Editing a nanobody against ribosomal protein uL23

The starting design is a nanobody that sits against large ribosomal subunit protein uL23 mainly through CDR2, with help from CDR3 and the framework. All structures and binding outcomes here are computed, not measured.

Target: MNPRNVVIRPVVSEKSYALLAAGKYTFRVHDRAHKTQIRQAVEEIFGVRVLAVRTMNVKPKPKRRGHTSGHRRKWKKAVVQLHPDDSIELFEGQEA

Starting design, numbered sequentially along the chain: QVQLVETGGGLVQAGGSLRLSCAASGRTISDYSMAWFRQAPGTEREFVALIRKYDYTLYADSVKGRFVISRDNDKNMAYLQMNSLKSEDTAIYYCGASGGSPNRLPKRPSDIDYWGQGTQVTVSS

The two are predicted to dock like this:
Amino acid sequence: MNPRNVVIRPVVSEKSYALLAAGKYTFRVHDRAHKTQIRQAVEEIFGVRVLAVRTMNVKPKPKRRGHTSGHRRKWKKAVVQLHPDDSIELFEGQEA
Amino acid sequence: QVQLVETGGGLVQAGGSLRLSCAASGRTISDYSMAWFRQAPGTEREFVALIRKYDYTLYADSVKGRFVISRDNDKNMAYLQMNSLKSEDTAIYYCGASGGSPNRLPKRPSDIDYWGQGTQVTVSS
Repeated sequence: MNPRNVVIRPVVSEKSYALLAAGKYTFRVHDRAHKTQIRQAVEEIFGVRVLAVRTMNVKPKPKRRGHTSGHRRKWKKAVVQLHPDDSIELFEGQEA
Repeated sequence: QVQLVETGGGLVQAGGSLRLSCAASGRTISDYSMAWFRQAPGTEREFVALIRKYDYTLYADSVKGRFVISRDNDKNMAYLQMNSLKSEDTAIYYCGASGGSPNRLPKRPSDIDYWGQGTQVTVSS
């Protein structure tokens, strides 16, 4: 799988920004991407050493109580721990 | 084997601009990281900018915001647009190519597999 199809974009929030101090980078990733695919994609795209990957499925916020037919798709988020000597520059107009 | 030839160097006034070109032959550069290094007299080659296989770019702090690296895989070319030039930018500029490990940035001269001959850039005050 093309690395750019695995790692879609950085996730920008107060929580993800706070994690940067710990060397942890948060990305939206392909729904079917496994941890190994995500590690390899991040290493190949950014040239960094990845020590760990955590994934989580993020559910869309429902508009009303209960769900109706045709629910919006959940999306997948990954938090990637880099080697302490490595960093990724995500905020100078670059896209992941 | 990849052969690299730099062009576009010359004399320019401070505040001016130059565009360096790096023509590759032998193999397509699409599978390589491309980088620019520079060397002033009495110093080691220092990293300037790189562009990865999938277009992630990185710049030395001294050139960030002033220089732009790019590539054209169809023409087998890499480029360095140098703006707001300073006398401190005076150096021989070298194009480099690296096909190394996916978890390594080619920021050191030892990370570069192929070098060009260099092109002189001189910034007058």

The binder's Arg52 and Tyr54 meet a helical patch around target Glu44. Binder Tyr56 lies against target Ile45, Phe46, Ile88 and Gln94, while framework Lys64 forms a salt bridge with target Glu89. Each trial edits the working design, meaning the best so far, and is compared with it.

The first trial makes Y56F/N103M, in CDR2 and CDR3. Predicted affinity decreases sharply, and no reliable pose emerges. Phenylalanine lacks the hydroxyl with which Tyr56 can hydrogen-bond to the target's Glu89 backbone, and methionine replaces an amide that lay against target Glu43 and Arg49. Either change could be responsible.

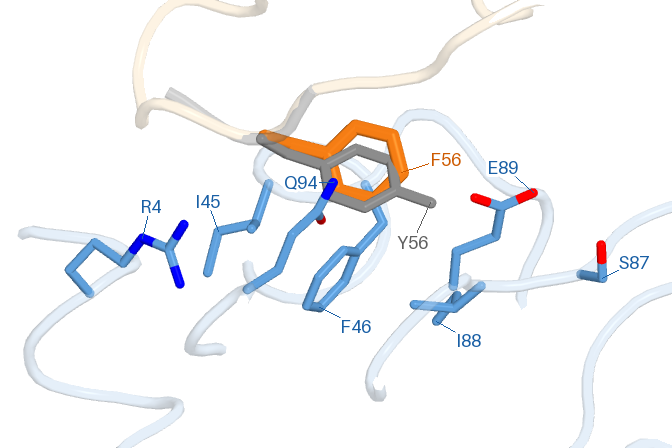
Y56F laid onto the earlier pose near target Phe46, Ile88 and Glu89, with the old side chain gray, the new one orange and target residues blue. Throughout, dashed lines are the polar contacts of just the one model drawn; some don't hold up in repeat predictions, and the text doesn't count them.

Introduced into CDR2, R52N improves predicted affinity. Arg52 hydrogen-bonded to the backbone of target Glu43 and Glu44 and rested on Phe46 and Gly47, whereas Asn52 bonds to the Ile45 backbone. Binder Tyr54 gains contact with target Arg4 and a hydrogen bond to Glu44, although binder Tyr56 and Thr57 give up some contacts. The shorter side chain may let the loop settle better against the helices. R52N enters the working design.

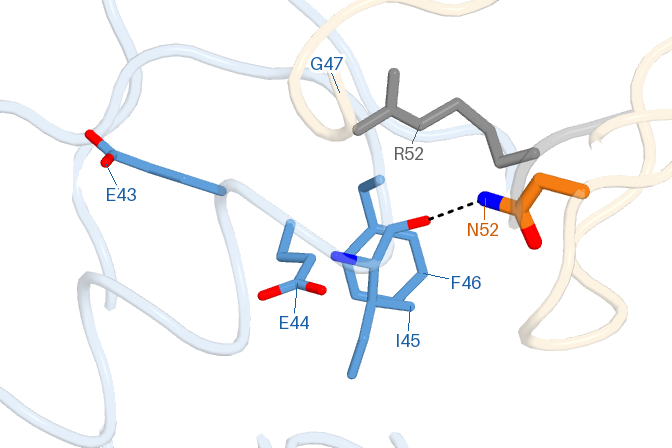
R52N beside target Glu43 through Gly47.

Next comes K53R/T57R, and the prediction is again an improvement. Binder Lys53 made a backbone hydrogen bond to target Arg4, while Arg53 forms a salt bridge with Glu44. Binder Thr57 only grazed target Glu92, while Arg57 lies against Gln94 and makes a backbone hydrogen bond to it. Either arginine could contribute, and both are kept.

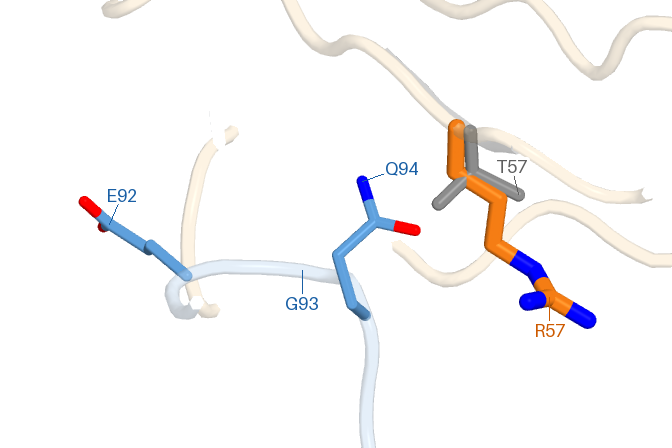
T57R beside target Glu92, Gly93 and Gln94.

The R57L variant is predicted to bind less tightly than the working design. Leucine only brushes target Glu89 and Gln94, the backbone bond to Gln94 disappears, and binder Arg53 loses its salt bridge. A branched, nonpolar side chain seems less suited to this polar loop, so Arg57 stays.

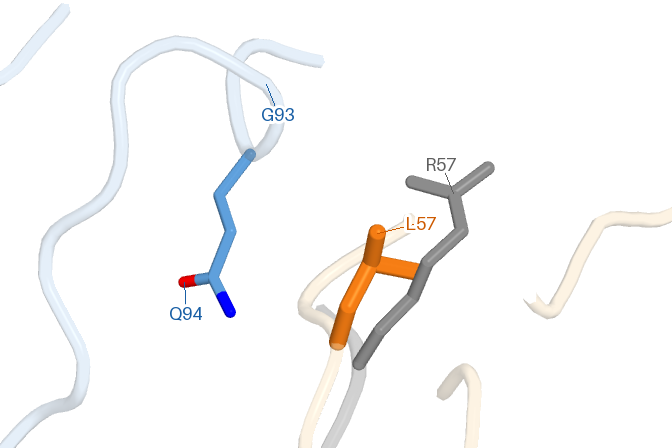
R57L beside target Gly93 and Gln94.

With Y59L/R104G, in CDR2 and CDR3, predicted binding goes up. Binder Leu59 rests on target Gly93 as the tyrosine did, and position 104 has no lasting target contact before or after. Binder Arg53 adds a backbone bond to target Arg4, and Arg57 now reaches Gly93. The edited residues' own contacts do not explain the gain. Both edits are carried forward.

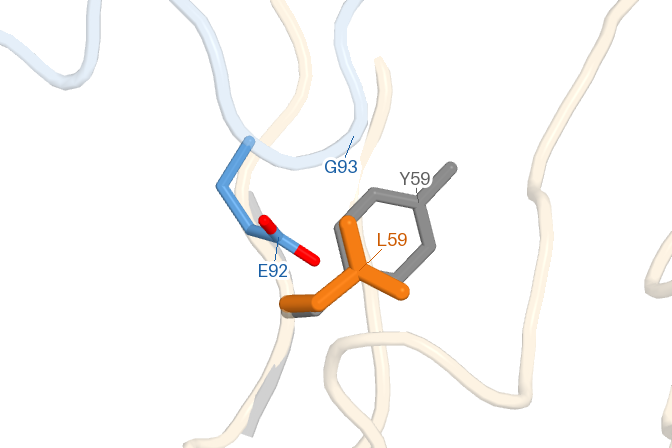
Y59L beside target Glu92 and Gly93.

Following Y56F alone, predicted affinity falls steeply, with no dependable pose. Binder Tyr56 lay against target Phe46, Ile88, Glu89 and Gln94 and hydrogen-bonded to the Glu89 backbone. Since only the hydroxyl is removed, that bond probably anchors the ring in place.

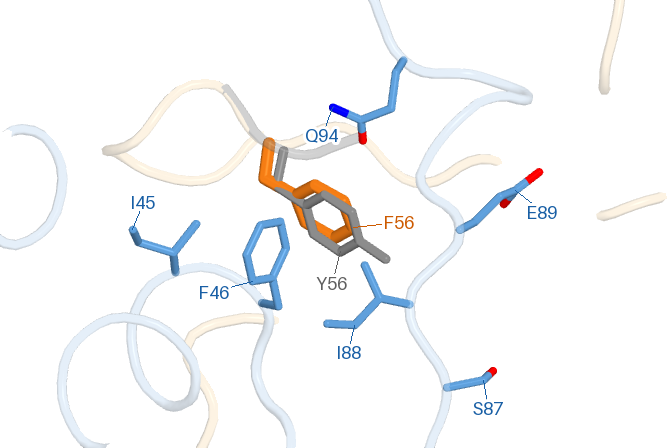
Y56F among target Phe46, Ile88, Glu89 and Gln94.

Introduced together into CDR2, R53N/D55I leave predicted affinity badly compromised and the pose uncertain. Asparagine cannot reproduce Arg53's salt bridge with target Glu44. Binder Asp55 scarcely met target Gln94, but a branched hydrophobe there might disturb the loop's shape. The trial cannot separate these effects.

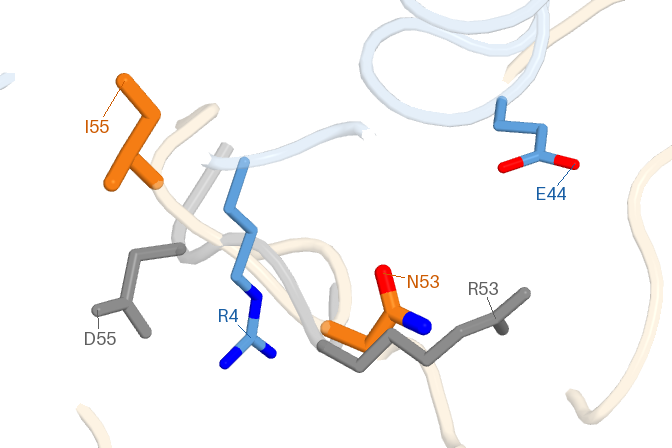
R53N/D55I with target Arg4 and Glu44.

For R57A/L105Y, the prediction is a large decline. Alanine gives up Arg57's hold on target Gly93 and Gln94. In CDR3, Leu105 simply rested on target Gly47, whereas Tyr105 lies against Phe46 and Gly47 and hydrogen-bonds to the backbone from Ile45 to Gly47. These new contacts do not rescue the pair.

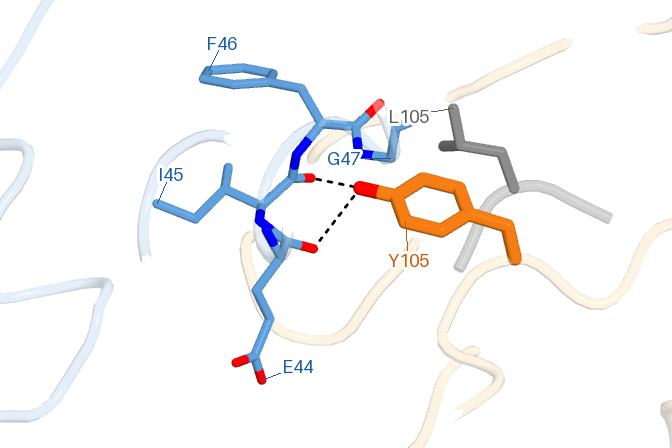
L105Y beside target Glu44 through Gly47.

The Y54R/L59P variant is expected to bind far less tightly, and it finds no convincing pose. Binder Tyr54 covered target Pro3, Arg4, Glu44 and Ile45, and its replacement would put a positive charge near Arg4. Proline in place of Leu59, which touched target Gly93, may also strain the binder's backbone.

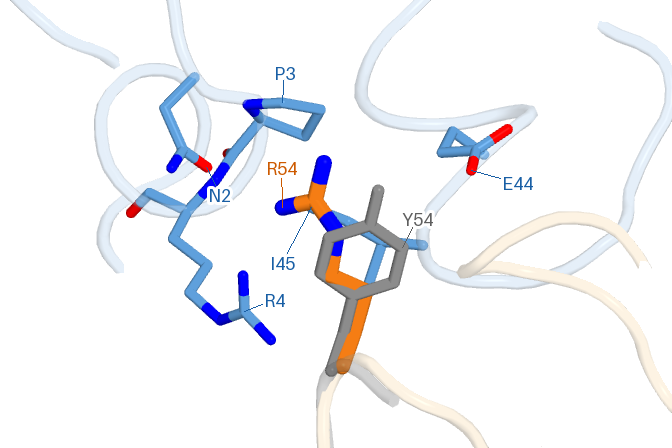
Y54R laid onto the earlier pose near target Pro3, Arg4, Glu44 and Ile45.

With R53D/Y56L, predicted binding drops a long way and no trustworthy pose remains. Aspartate would face target Glu44 with a like charge where Arg53 made a salt bridge. Leucine lacks both the ring that lay on target Phe46 and Ile88 and the hydroxyl for the Glu89 backbone. Either could account for the loss.

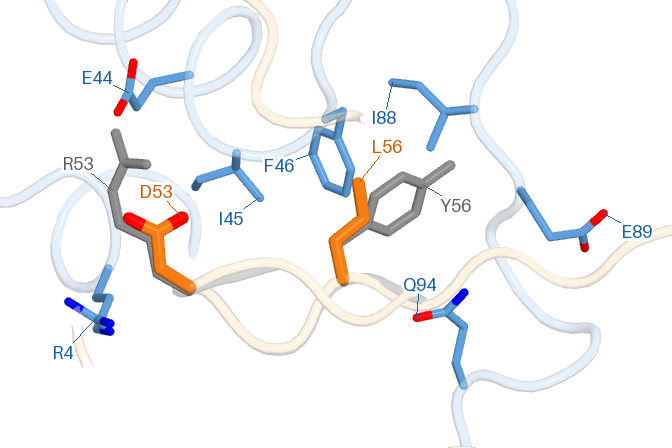
R53D/Y56L laid onto the earlier pose near target Glu44, Phe46, Ile88 and Glu89.

After L105G, predicted affinity decreases relative to the working design. Binder Leu105 covered target Gly47, and glycine keeps no steady contact. A target glycine leaves its backbone open to a neighboring side chain, and leucine probably supplies useful cover there.

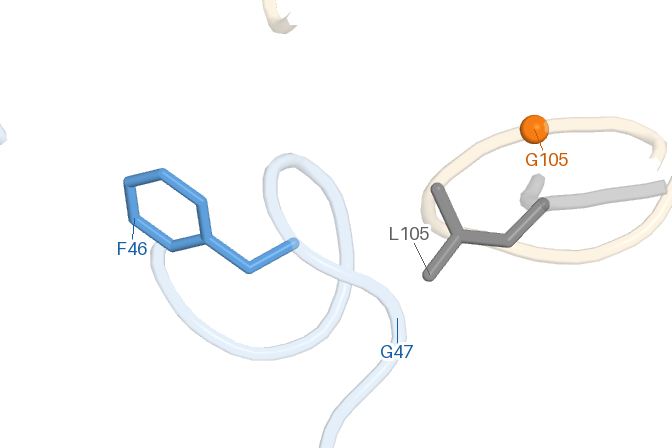
L105G beside target Phe46 and Gly47.

Introduced into the binder, L59T compromises predicted affinity. Threonine loses Leu59's contact with target Gly93, although binder Leu58 regains one with Glu89. Tyrosine and leucine both reached Gly93, which suggests that threonine is too short.

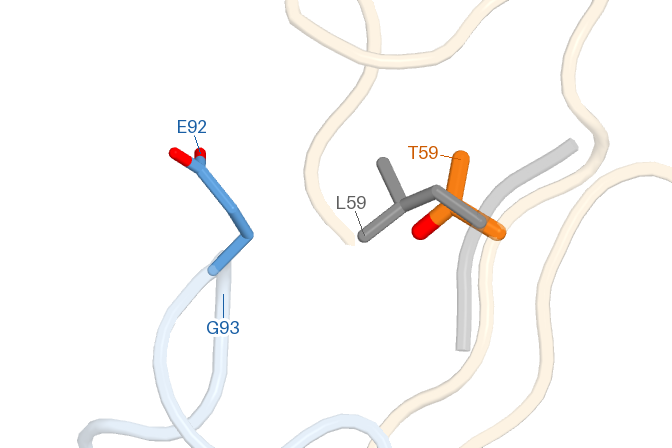
L59T beside target Glu92 and Gly93.

For L105Y by itself, the prediction is a steep decline. Tyrosine again extends the leucine's Gly47 contact to target Phe46 and hydrogen-bonds to the backbone from Ile45 to Gly47. The contacts do not explain the loss, though the larger ring may crowd the interface. This edit is enough for a large drop even with binder Arg57 in place, so added contacts need not mean a better design.

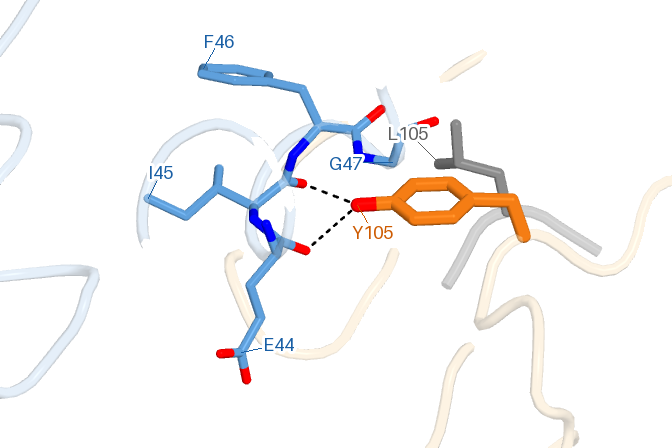
L105Y against target Ile45, Phe46 and Gly47.

The Y56F/L58M variant is predicted to bind much less tightly, without a reliable pose. Binder Leu58 had only a marginal contact with target Glu89, while Tyr56 again loses its means of bonding to that residue's backbone. Y56F alone had a similar effect, so little can be said about the methionine.

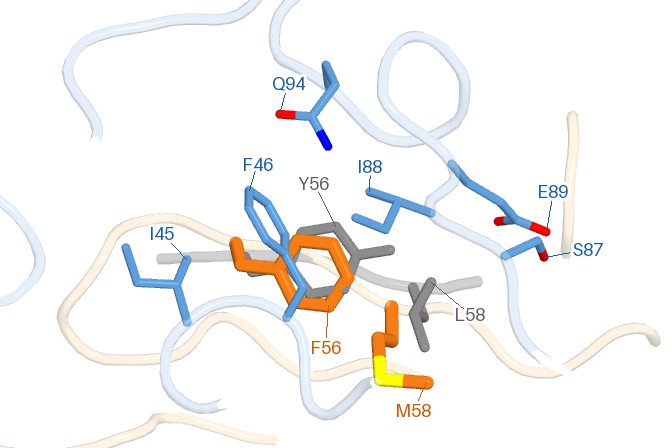
Y56F/L58M near target Phe46, Ile88, Glu89 and Gln94.

With Y56L/L105R, predicted binding goes down sharply and the pose cannot be settled. Leucine removes Tyr56's ring and its bond to the target's Glu89 backbone, while arginine puts a long, charged chain where Leu105 covered target Gly47. Other substitutions at each position have been costly alone, so both may contribute.

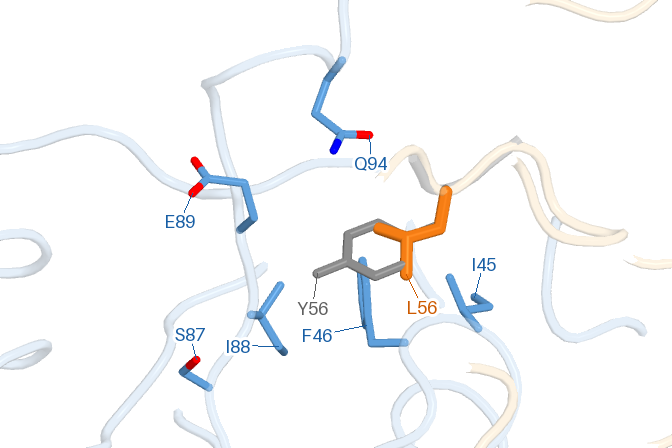
Y56L laid onto the earlier pose near target Phe46, Ile88 and Glu89.

Following Y54D, predicted affinity decreases greatly, again with no dependable pose. Aspartate is too small to span target Pro3, Arg4, Glu44 and Ile45 as the tyrosine did. It also brings a negative charge toward Glu44, previously a hydrogen-bond partner. Lost packing and repulsion are both plausible causes.

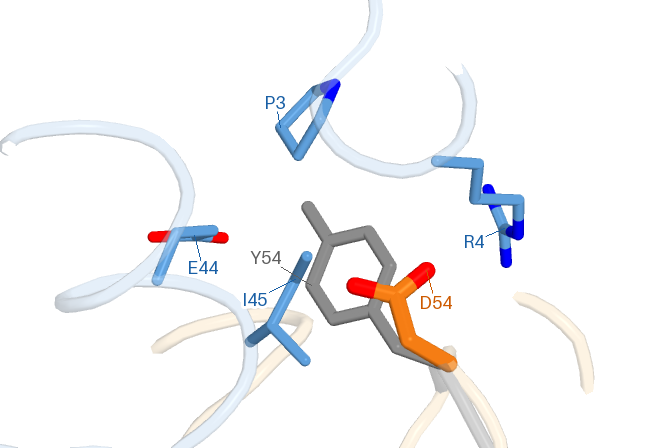
Y54D laid onto the earlier pose near target Pro3, Arg4, Glu44 and Ile45.

The best design overall carries R52N/K53R/T57R/Y59L/R104G. It is predicted to bind far better than the starting design, with moderate confidence in the modelled interface.

Final design: QVQLVETGGGLVQAGGSLRLSCAASGRTISDYSMAWFRQAPGTEREFVALINRYDYRLLADSVKGRFVISRDNDKNMAYLQMNSLKSEDTAIYYCGASGGSPNGLPKRPSDIDYWGQGTQVTVSS

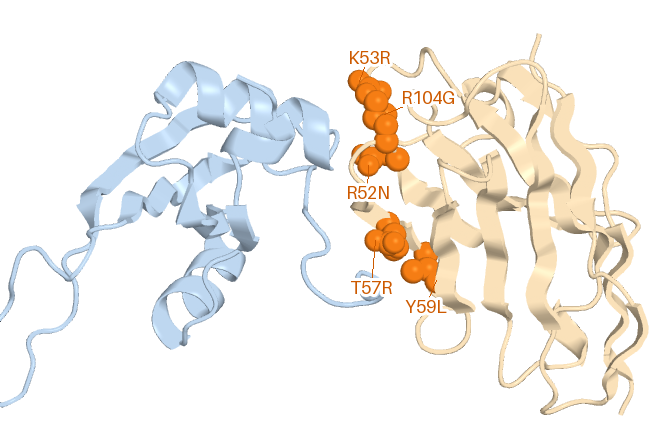
The whole final complex, with the target pale blue, the binder pale orange and side chains that differ from the start as orange spheres.

Against this target, the predictions favor an interface built on two CDR2 tyrosines. Tyr54 spans the target's helical patch at Pro3, Arg4, Glu44 and Ile45. Tyr56 lies against target Phe46 and Ile88 and appears to need its hydroxyl for the Glu89 backbone. Around them, the favored binder has a short amide at 52 for the target's Ile45 backbone, a positive side chain at 53 for Glu44, and arginine at 57 along Gly93 and Gln94. Leucines at binder positions 59 and 105 cover target Gly93 and Gly47. Framework Lys64 pairs with target Glu89, though no trial tests it.

The predictions argue against replacing either tyrosine, even with phenylalanine at 56, and against acidic side chains facing target Glu44. They also disfavor leucine at binder position 57, a short side chain at 59, and either glycine or a bulky tyrosine at 105.